Target: TusA-related sulfurtransferase from Eubacteriales, possibly one domain of a longer protein: MIQRRMTLDHPIGLHDVRKVVERIKNIGEGEELVIQMSSQDSFRAEGIFSVLDKKDYQWTAKGGHDGNDYYIVARKR
Starting binder, an antibody Fv whose heavy and light chains are each numbered sequentially from their first residue: VH: EVQLVESGGGLVQPGGSLRLSCAASGFKFYISAMTWVRQAPGKGLEWVSYIDHASIVTYYADSVKGRFTISRDNSKNTLYLQMNSLRAEDTAVYYCARLSVDPLYGPYFVWGQGTLVTVSS VL: DIQMTQSPSSLSASVGDRVTITCQASQDIKKSLNWYQQKPGKAPKLLIYDATSLQTGVPSRFSGSGSGTDFTFTISSLQPEDIATYYCQQNLSDRFTFGQGTKVEIK

Predicted complex (target, then binder):
């Protein structure tokens, strides 16, 4: 599984959701996108989850081991 | 239509416990962050606690940390607040709120109608 | 946590008056600030989001300005139905905090 990474700067906004949309288009078979953000933005991740669902991607969310980071891991269904 | 219905409030003695529930409908609960906000009689709004969609991130106001526990059951579309070691200053209306992050309409709280908790001897 | 200091705590004004409420954040919150109206016995209602943007269906006499740490909420011409308590709220992080509230009355 090849991991491609992107980092979103706090605070997350509409332009960040657009960045995810554009980046996820380039994720193919055997690849996953790891989206890193501040845990303080976890409520703003709803828009990302909605887009991933609409485009039929699998996703999970994970915390970083120190609690400061929040990760969304997405791959083609 | 988004609906949030709180329950479980009531009269309790100091040192007692209560569990609040918030039944959610009309939106995808499993992707939404949730919060509790309280308002003591005649006082302002005080944020109490936060939980993300999957219980990965939780936060508490200092005034309740160690005594209150936020949780959720996504299979039942229900948010909970376990309140232990209750004090008179915890007397308030407790609101369940969803933080809507709609890119077209901006981020805002969608509120329930509240449930009253009275902590009194 | 980000502390929100709201002023004044209460005011009385006449119908038609311009009303101004201020809110100060303890750190830079950019434009991550909302204004809510709460009428007695009701849950709060969103009026202004992102510091300056008017929520759909909210009368144009309500407005917000500011960024960073200093924010202003204005009612250009106070109406009787505007009797309420108004709150600012930061949403920069998911540790949300509110101002203390401003009670607005008609004299």
């Amino acid at each position: 599984m090849i991991q491609r990474r992107m980092t979103l700067d706090h605070p997350i906004g509409l332009h960040d959701v657009r960045k995810v949309v554009e980046r996820i288009k380039n994720i193919g078979e055997g690849e996953e996108l790891v989206i890193q953000m501040s845990s303080q933005d976890s409520f703003r991740a709803e828009g990302i989850f909605s887009v991933l669902d609409k485009k039929d991607y699998q996703w999970t969310a994970k915390g970083g081991h120190d609690g400061n980071d929040y990760y969304i891991v997405a791959r083609k269904r | 239509e988004v609906q949030l219905v709180e329950s479980g409030g009531g009269l309790v003695q100091p040192g007692g416990s209560l569990r609040l529930s918030c039944a959610a409908s009309g939106f995808k609960f499993y992707i939404s962050a949730m919060t509790w906000v309280r308002q003591a009689p005649g006082k302002g709004l005080e944020w109490v606690s936060y939980i993300d969609h999957a219980s990965i991130v939780t936060y508490y106001a200092d005034s309740v940390k160690g005594r209150f526990t936020i949780s959720r059951d996504n299979s039942k579309n229900t948010l909970y607040l376990q309140m232990n070691s209750l004090r008179a200053e915890d007397t308030a209306v407790y609101y369940c709120a969803r933080l809507s992050v709609d890119p077209l309409y901006g981020p805002y709280f969608v509120w329930g109608q509240g449930t009253l908790v009275t902590v009194s001897s | 946590d980000i502390q929100m200091t709201q002023s004044p705590s209460s005011l009385s004004a006449s119908v038609g008056d311009r009303v101004t409420i201020t809110c100060q954040a303890s750190q830079d919150i950019k434009k991550s600030l909302n204004w809510y109206q709460q009428k007695p016995g009701k849950a709060p209602k969103l009026l202004i989001y992102d510091a300056t943007s008017l929520q759909t269906g909210v009368p144009s006499r309500f407005s917000g300005s500011g960024s960073g740490t200093d924010f202003t909420f204005t009612i250009s011409s106070l109406q009787p139905e505007d009797i309420a308590t108004y709150y600012c709220q930061q949403n920069l992080s998911d540790r949300f905090t509110f101002g203390q509230g401003t009670k607005v009355e008609i004299k």
Every structure and every change in binding described here was computed, with a structure prediction model judging each mutant's interface; nothing was measured, and whether any of these antibodies really binds is unknown.

## Trial 1: light S93T

The first substitution was S93T in CDR-L3, the third binding loop of the light chain. In the starting design, light Ser93 was a small polar residue resting against target Gln40. Threonine keeps the hydroxyl group and adds one methyl.

S93T, applied to this binder, yielded a mutant predicted to bind about as well as the starting design, so Ser93 stayed. Light Thr93 still lay against Gln40 and gained no new partner. The likely reading is that one extra methyl, with the polar group retained, changed too little to matter.

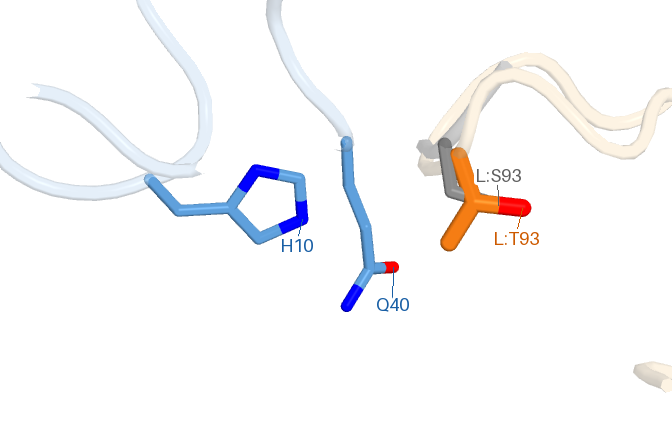
Close-up of light S93T beside target residues His10 and Gln40, with the old side chain in gray, the new one in orange and the target in blue. Dashes in these pictures mark polar contacts in a single prediction; the description keeps to bonds found in a majority of the models.

## Trial 2: heavy I31G

Heavy Ile31 sits in CDR-H1. In the starting design its branched hydrocarbon side chain packed against target Glu46, Phe49 and Trp59. The substitution I31G removed that side chain entirely, since glycine carries only a hydrogen.

Tried I31G; binding to the target dropped sharply, per the model, and Ile31 was kept. Heavy Gly31 made only marginal contact with Glu46 and Phe49, and none with Trp59. The neighboring heavy Tyr30 also lost its hydrogen bond to target Asp53. The probable cause is the loss of nonpolar surface that had covered two aromatic target residues.

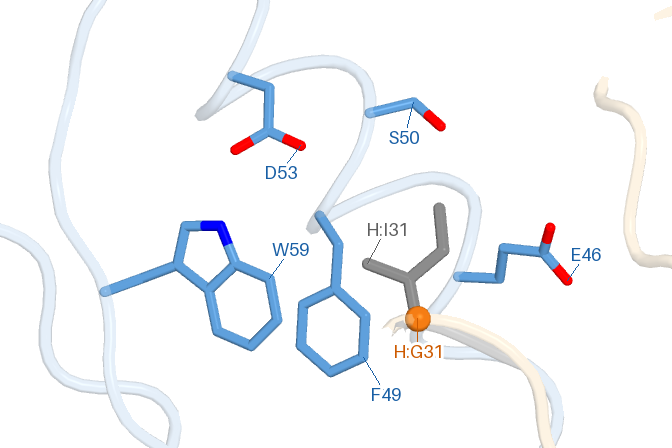
Close-up of heavy I31G beside target residues Glu46, Phe49, Ser50, Asp53 and Trp59.

## Trial 3: light S93I

This trial returned to light position 93, where Ser93 touched Gln40. S93I replaced the small polar residue with a larger, wholly nonpolar one.

Provided S93I was present, the binder's hold on the target was predicted to tighten. This mutant became the current lead, and Ile93 was carried forward. The listed contact did not change: light Ile93 packed on Gln40, just as serine and threonine had. The gain may therefore come from greater nonpolar surface against the carbon portion of the glutamine side chain, something threonine, with its hydroxyl, offered less of.

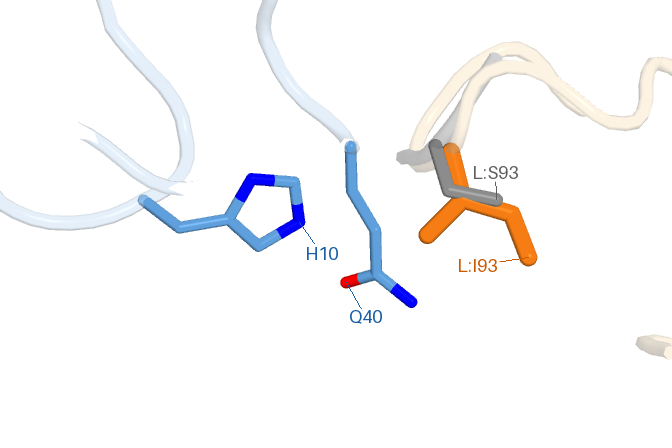
Close-up of light S93I beside target residues His10 and Gln40.

## Trial 4: light F96L

Light Phe96, also in CDR-L3, packed against target Phe43, an aromatic residue that several binder side chains share. F96L exchanged the flat ring for a smaller, flexible hydrocarbon chain.

F96L, applied to this binder, yielded a mutant predicted to be equivalent to the current lead, and Phe96 stayed. Light Leu96 still packed on Phe43. Elsewhere contacts were traded: heavy Pro103 reached target Gly13 and Val17, while heavy Pro107 left Phe43 and heavy Val101 left Arg44. The result suggests that this spot needs a nonpolar side chain but not necessarily an aromatic one.

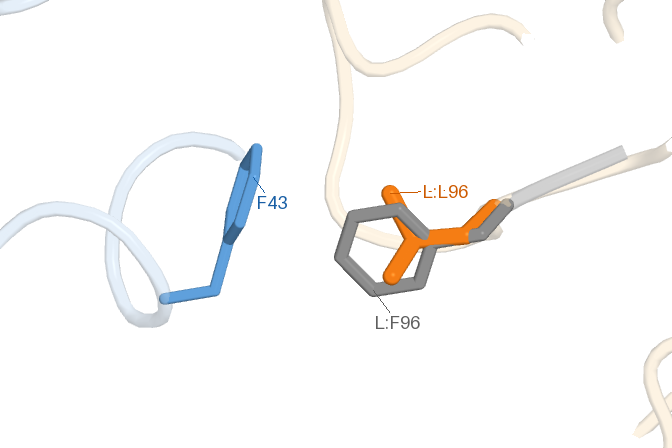
Close-up of light F96L beside target residue Phe43.

## Trial 5: heavy S32R

Heavy Ser32, in CDR-H1, made a hydrogen bond to target Glu46. S32R put a long, positively charged side chain opposite that negatively charged glutamate.

Tried S32R; binding to the target held steady, per the model, and Ser32 remained in the current lead. Heavy Arg32 formed the salt bridge its charge would suggest and also packed along Glu46. Meanwhile heavy Val101 lost its packing on Phe43 and Arg44. The new charge pairing may have been offset by those losses, and heavy Arg98 already supplied a positive partner for the same glutamate.

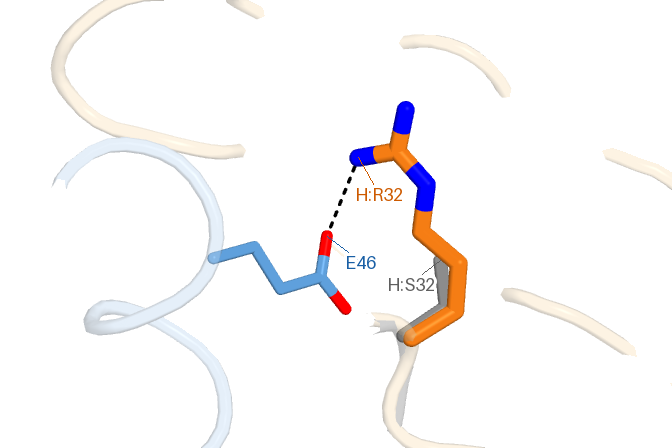
Close-up of heavy S32R beside target residue Glu46.

## Trial 6: light I93V

Light Ile93, carried in the current lead, packed on Gln40. I93V trimmed it by one methylene group while leaving it branched and nonpolar.

Provided I93V was present, the binder's hold on the target was predicted to stay the same, so Ile93 was retained. Light Val93 kept the packing on Gln40. Valine is close to threonine in size but lacks the hydroxyl, so its parity with isoleucine fits the idea that nonpolar character matters more at this position than exact length.

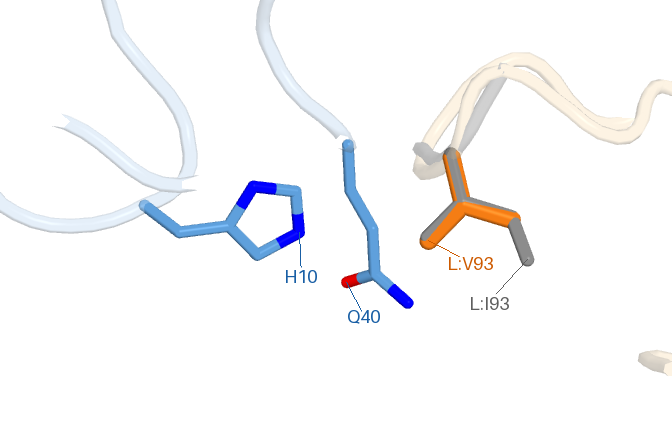
Close-up of light I93V beside target residues His10 and Gln40.

## Trial 7: heavy Y50M

Heavy Tyr50, in CDR-H2, did two jobs at once. Its ring packed on target Phe43, and its side chain hydrogen-bonded to Ser42 and to the backbone of Phe43. Y50M substituted a flexible, nonpolar side chain of reasonable length but without a hydroxyl.

Y50M, applied to this binder, yielded a mutant predicted to bind the target far more loosely, and Tyr50 was kept. Heavy Met50 still packed on Phe43, but both hydrogen bonds were gone. Heavy Tyr59 also lost its hydrogen bond to target Ser39, and a new salt bridge from heavy Lys28 to Asp53 did not make up the difference. The likely lesson is that greasy contact alone could not replace tyrosine's polar group.

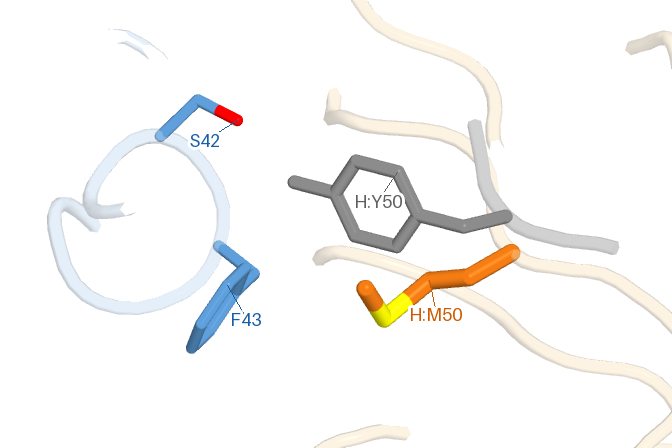
Close-up of heavy Y50M beside target residues Ser42 and Phe43.

## Trial 8: heavy S32N

Heavy Ser32 was tested again, still hydrogen-bonded to Glu46. S32N brought in a larger side chain that is polar but uncharged.

Tried S32N; binding to the target dropped, per the model, and Ser32 stayed. Yet heavy Asn32 kept the hydrogen bond to Glu46, and the backbone of heavy Val101 gained another to the same residue. The contacts do not explain the decline. They do show that preserving a hydrogen bond on paper is no guarantee of preserving predicted affinity.

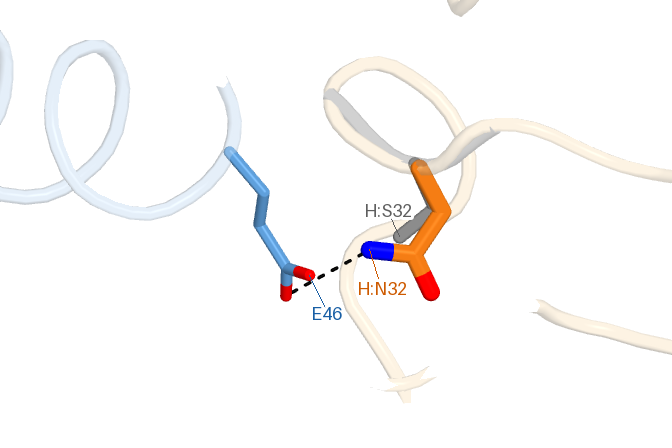
Close-up of heavy S32N beside target residue Glu46.

## Trial 9: light K30L

Light Lys30, in CDR-L1, lay near the edge of the interface and had no steady target contact in the current lead, although it had packed on Pro11 in the starting design. K30L replaced its charged chain with a nonpolar one.

Provided K30L was present, the binder's hold on the target was predicted to be unchanged, and Lys30 was retained. Light Leu30 did pack on Pro11, a sensible pairing of two nonpolar residues. That contact probably contributed little, or was balanced by a cost the contacts do not reveal.

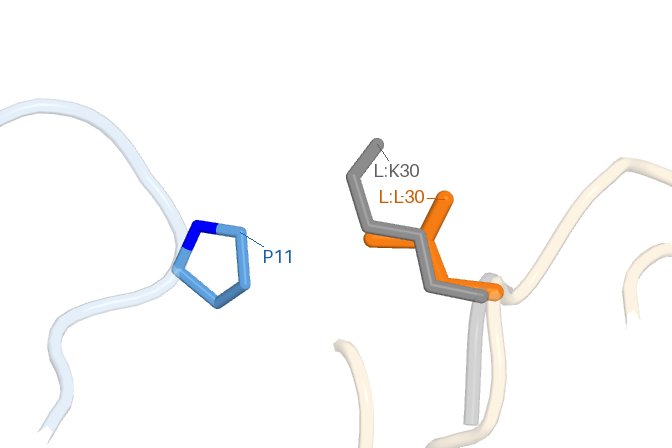
Close-up of light K30L beside target residue Pro11.

## Trial 10: heavy S32Y

A third substitution at heavy position 32, S32Y, offered a bulky aromatic ring in place of the small serine that hydrogen-bonded to Glu46.

S32Y, applied to this binder, yielded a mutant predicted to bind the target more loosely, and Ser32 stayed in the current lead. Heavy Tyr32 packed on Glu46 but did not restore the hydrogen bond. Around it, heavy Arg98 lost its salt bridge to Glu46 and heavy Ile31 lost its packing on Trp59. The ring's bulk may have disturbed these neighbors, costing more than its own contact returned.

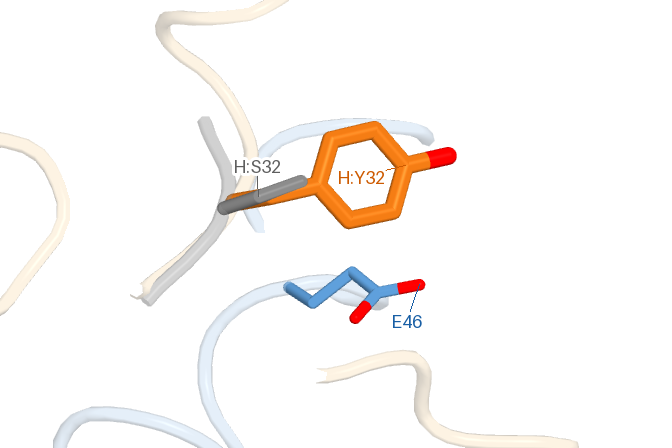
Close-up of heavy S32Y beside target residue Glu46.

## Trial 11: heavy L104G

Heavy Leu104 sits in CDR-H3, the heavy chain's third binding loop. Despite its size, it made only fleeting contact with target Leu14. L104G deleted the side chain and left a more flexible stretch of backbone.

Tried L104G; binding to the target rose, per the model. This mutant became the current lead, now carrying light Ile93 and heavy Gly104. Heavy Gly104 itself had no steady contact, but the next residue, heavy Tyr105, gained packing on Ile12 and Gly13. Heavy Val101 moved from Phe43 and Arg44 to Glu46. Removing a bulky side chain that contributed little may have let the rest of the loop settle more favorably.

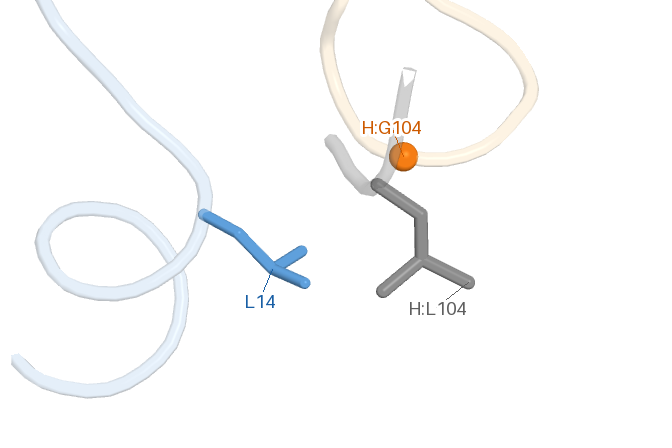
Close-up of heavy L104G beside target residue Leu14.

## Trial 12: heavy Y50L

Heavy Tyr50 still packed on Phe43 and hydrogen-bonded to Ser42 and to the backbone of Phe43. Y50L tested a shorter, branched nonpolar side chain in its place.

Provided Y50L was present, the binder's hold on the target was predicted to loosen greatly, so Tyr50 was kept again. Heavy Leu50 packed on Phe43, but its hydrocarbon side chain could form neither hydrogen bond. Heavy Tyr105 also lost a hydrogen bond to the backbone of Gly47. As with methionine, retaining the nonpolar contact was not enough, which again points to the missing polar group.

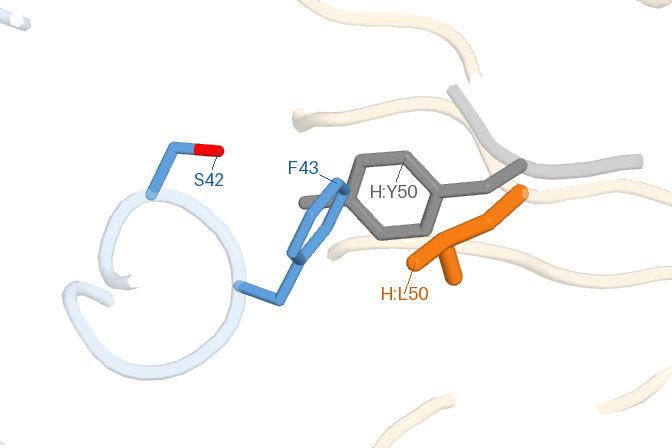
Close-up of heavy Y50L beside target residues Ser42 and Phe43.

## Trial 13: light L92Y

Light Leu92, in CDR-L3, packed on target His10 and Pro11, while its backbone hydrogen-bonded to His10 and Arg44. L92Y introduced a larger aromatic side chain with a hydroxyl.

L92Y, applied to this binder, yielded a mutant predicted to match the current lead, and Leu92 stayed. Light Tyr92 kept the packing on His10 and Pro11 and the backbone bond to His10, but lost the one to Arg44. Light Asn91 kept a hydrogen bond to Arg44 and added packing on Phe43. These exchanges probably balanced out.

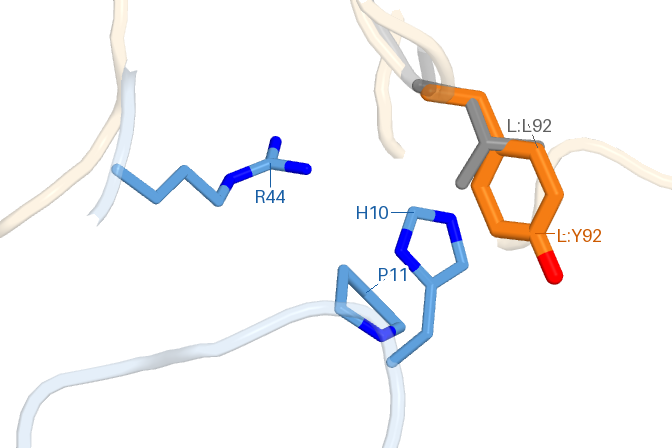
Close-up of light L92Y beside target residues His10, Pro11 and Arg44.

## Trial 14: light D94A

Light Asp94, next to Ile93 in CDR-L3, packed on Gln40 and Phe43 and hydrogen-bonded to Ser42. D94A removed its negative charge and left only a methyl group.

Tried D94A; binding to the target rose, per the model, and Ala94 joined the current lead. The bond to Ser42 disappeared, but light Ala94 kept its packing on Gln40 and Phe43 and formed a backbone-to-backbone hydrogen bond with Gln40. Heavy Tyr59 also came to pack on Gln40. A charged group is costly to bury unless well paired, so a small neutral residue may suit this spot beside Phe43 better.

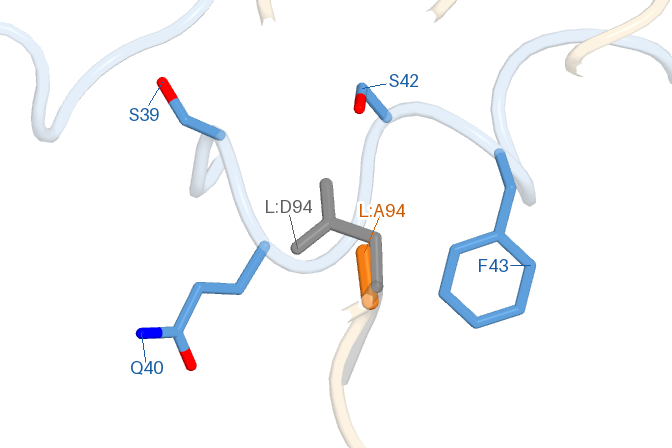
Close-up of light D94A beside target residues Ser39, Gln40, Ser42 and Phe43.

## Trial 15: heavy Y105A

Heavy Tyr105, in CDR-H3, had become a broad anchor. It packed on Ile12, Gly13, Leu14, Val17, Arg44 and Gly47, and its side chain hydrogen-bonded to the backbone of Arg44 and Gly47. Y105A cut it back to a methyl group.

Provided Y105A was present, the binder's hold on the target was predicted to loosen, and Tyr105 was retained. Heavy Ala105 had no steady target contact, and heavy Val101 lost its packing on Glu46. The likely cause is the loss of both the ring's wide nonpolar coverage and its hydrogen bonds.

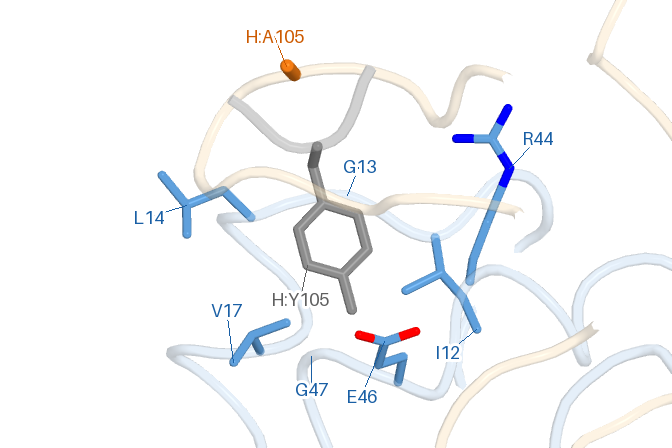
Close-up of heavy Y105A beside target residues Ile12, Gly13, Leu14, Val17, Arg44, Glu46 and Gly47.

## The final design

The best design overall was the lead from trial 14, carrying light S93I + light D94A + heavy L104G. It was predicted to bind far better than the starting design: VH: EVQLVESGGGLVQPGGSLRLSCAASGFKFYISAMTWVRQAPGKGLEWVSYIDHASIVTYYADSVKGRFTISRDNSKNTLYLQMNSLRAEDTAVYYCARLSVDPGYGPYFVWGQGTLVTVSS VL: DIQMTQSPSSLSASVGDRVTITCQASQDIKKSLNWYQQKPGKAPKLLIYDATSLQTGVPSRFSGSGSGTDFTFTISSLQPEDIATYYCQQNLIARFTFGQGTKVEIK

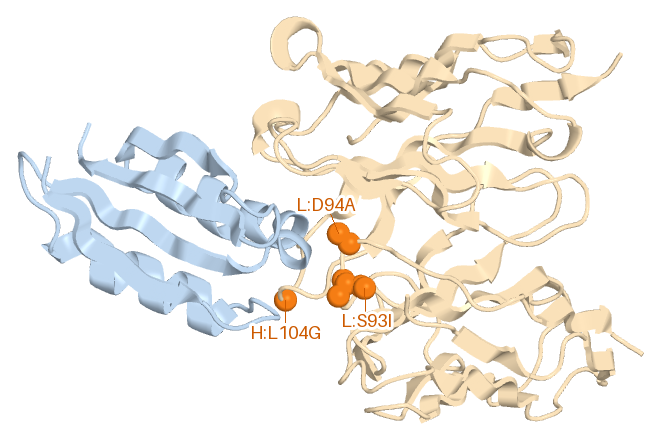
The whole final complex, with the target in pale blue, the binder in pale orange and the side chains that differ from the start as orange spheres.

## What this target wants from a binder

The predictions favor a binder that surrounds target Phe43 with nonpolar contact and also satisfies the polar groups beside it. Heavy position 50 calls for tyrosine, because methionine and leucine both kept the packing but lost the hydrogen bonds and fell far behind. Heavy position 105 also favors tyrosine over alanine, for its reach across the Ile12 to Val17 region and Arg44. Light position 96 is more tolerant, accepting phenylalanine or leucine.

Near Phe49 and Trp59, heavy position 31 needs a real nonpolar side chain, and glycine is to be avoided. Opposite Glu46, heavy position 32 is best left as serine. Arginine was tolerated, but asparagine and tyrosine were predicted to weaken binding, so neither a retained hydrogen bond nor added bulk is a safe guide there.

Along Gln40, light position 93 favors isoleucine or valine over serine, while light position 94 favors small, neutral alanine over aspartate. At heavy position 104, glycine was preferred to a leucine that touched little. Light positions 30 and 92 offered no predicted gain from the single change tried at each. Heavy Arg98, which pairs with Glu46, and heavy His53, which meets Phe49, Trp59 and Tyr70, look important in the modelled interface, but neither was itself varied, so their value remains an expectation.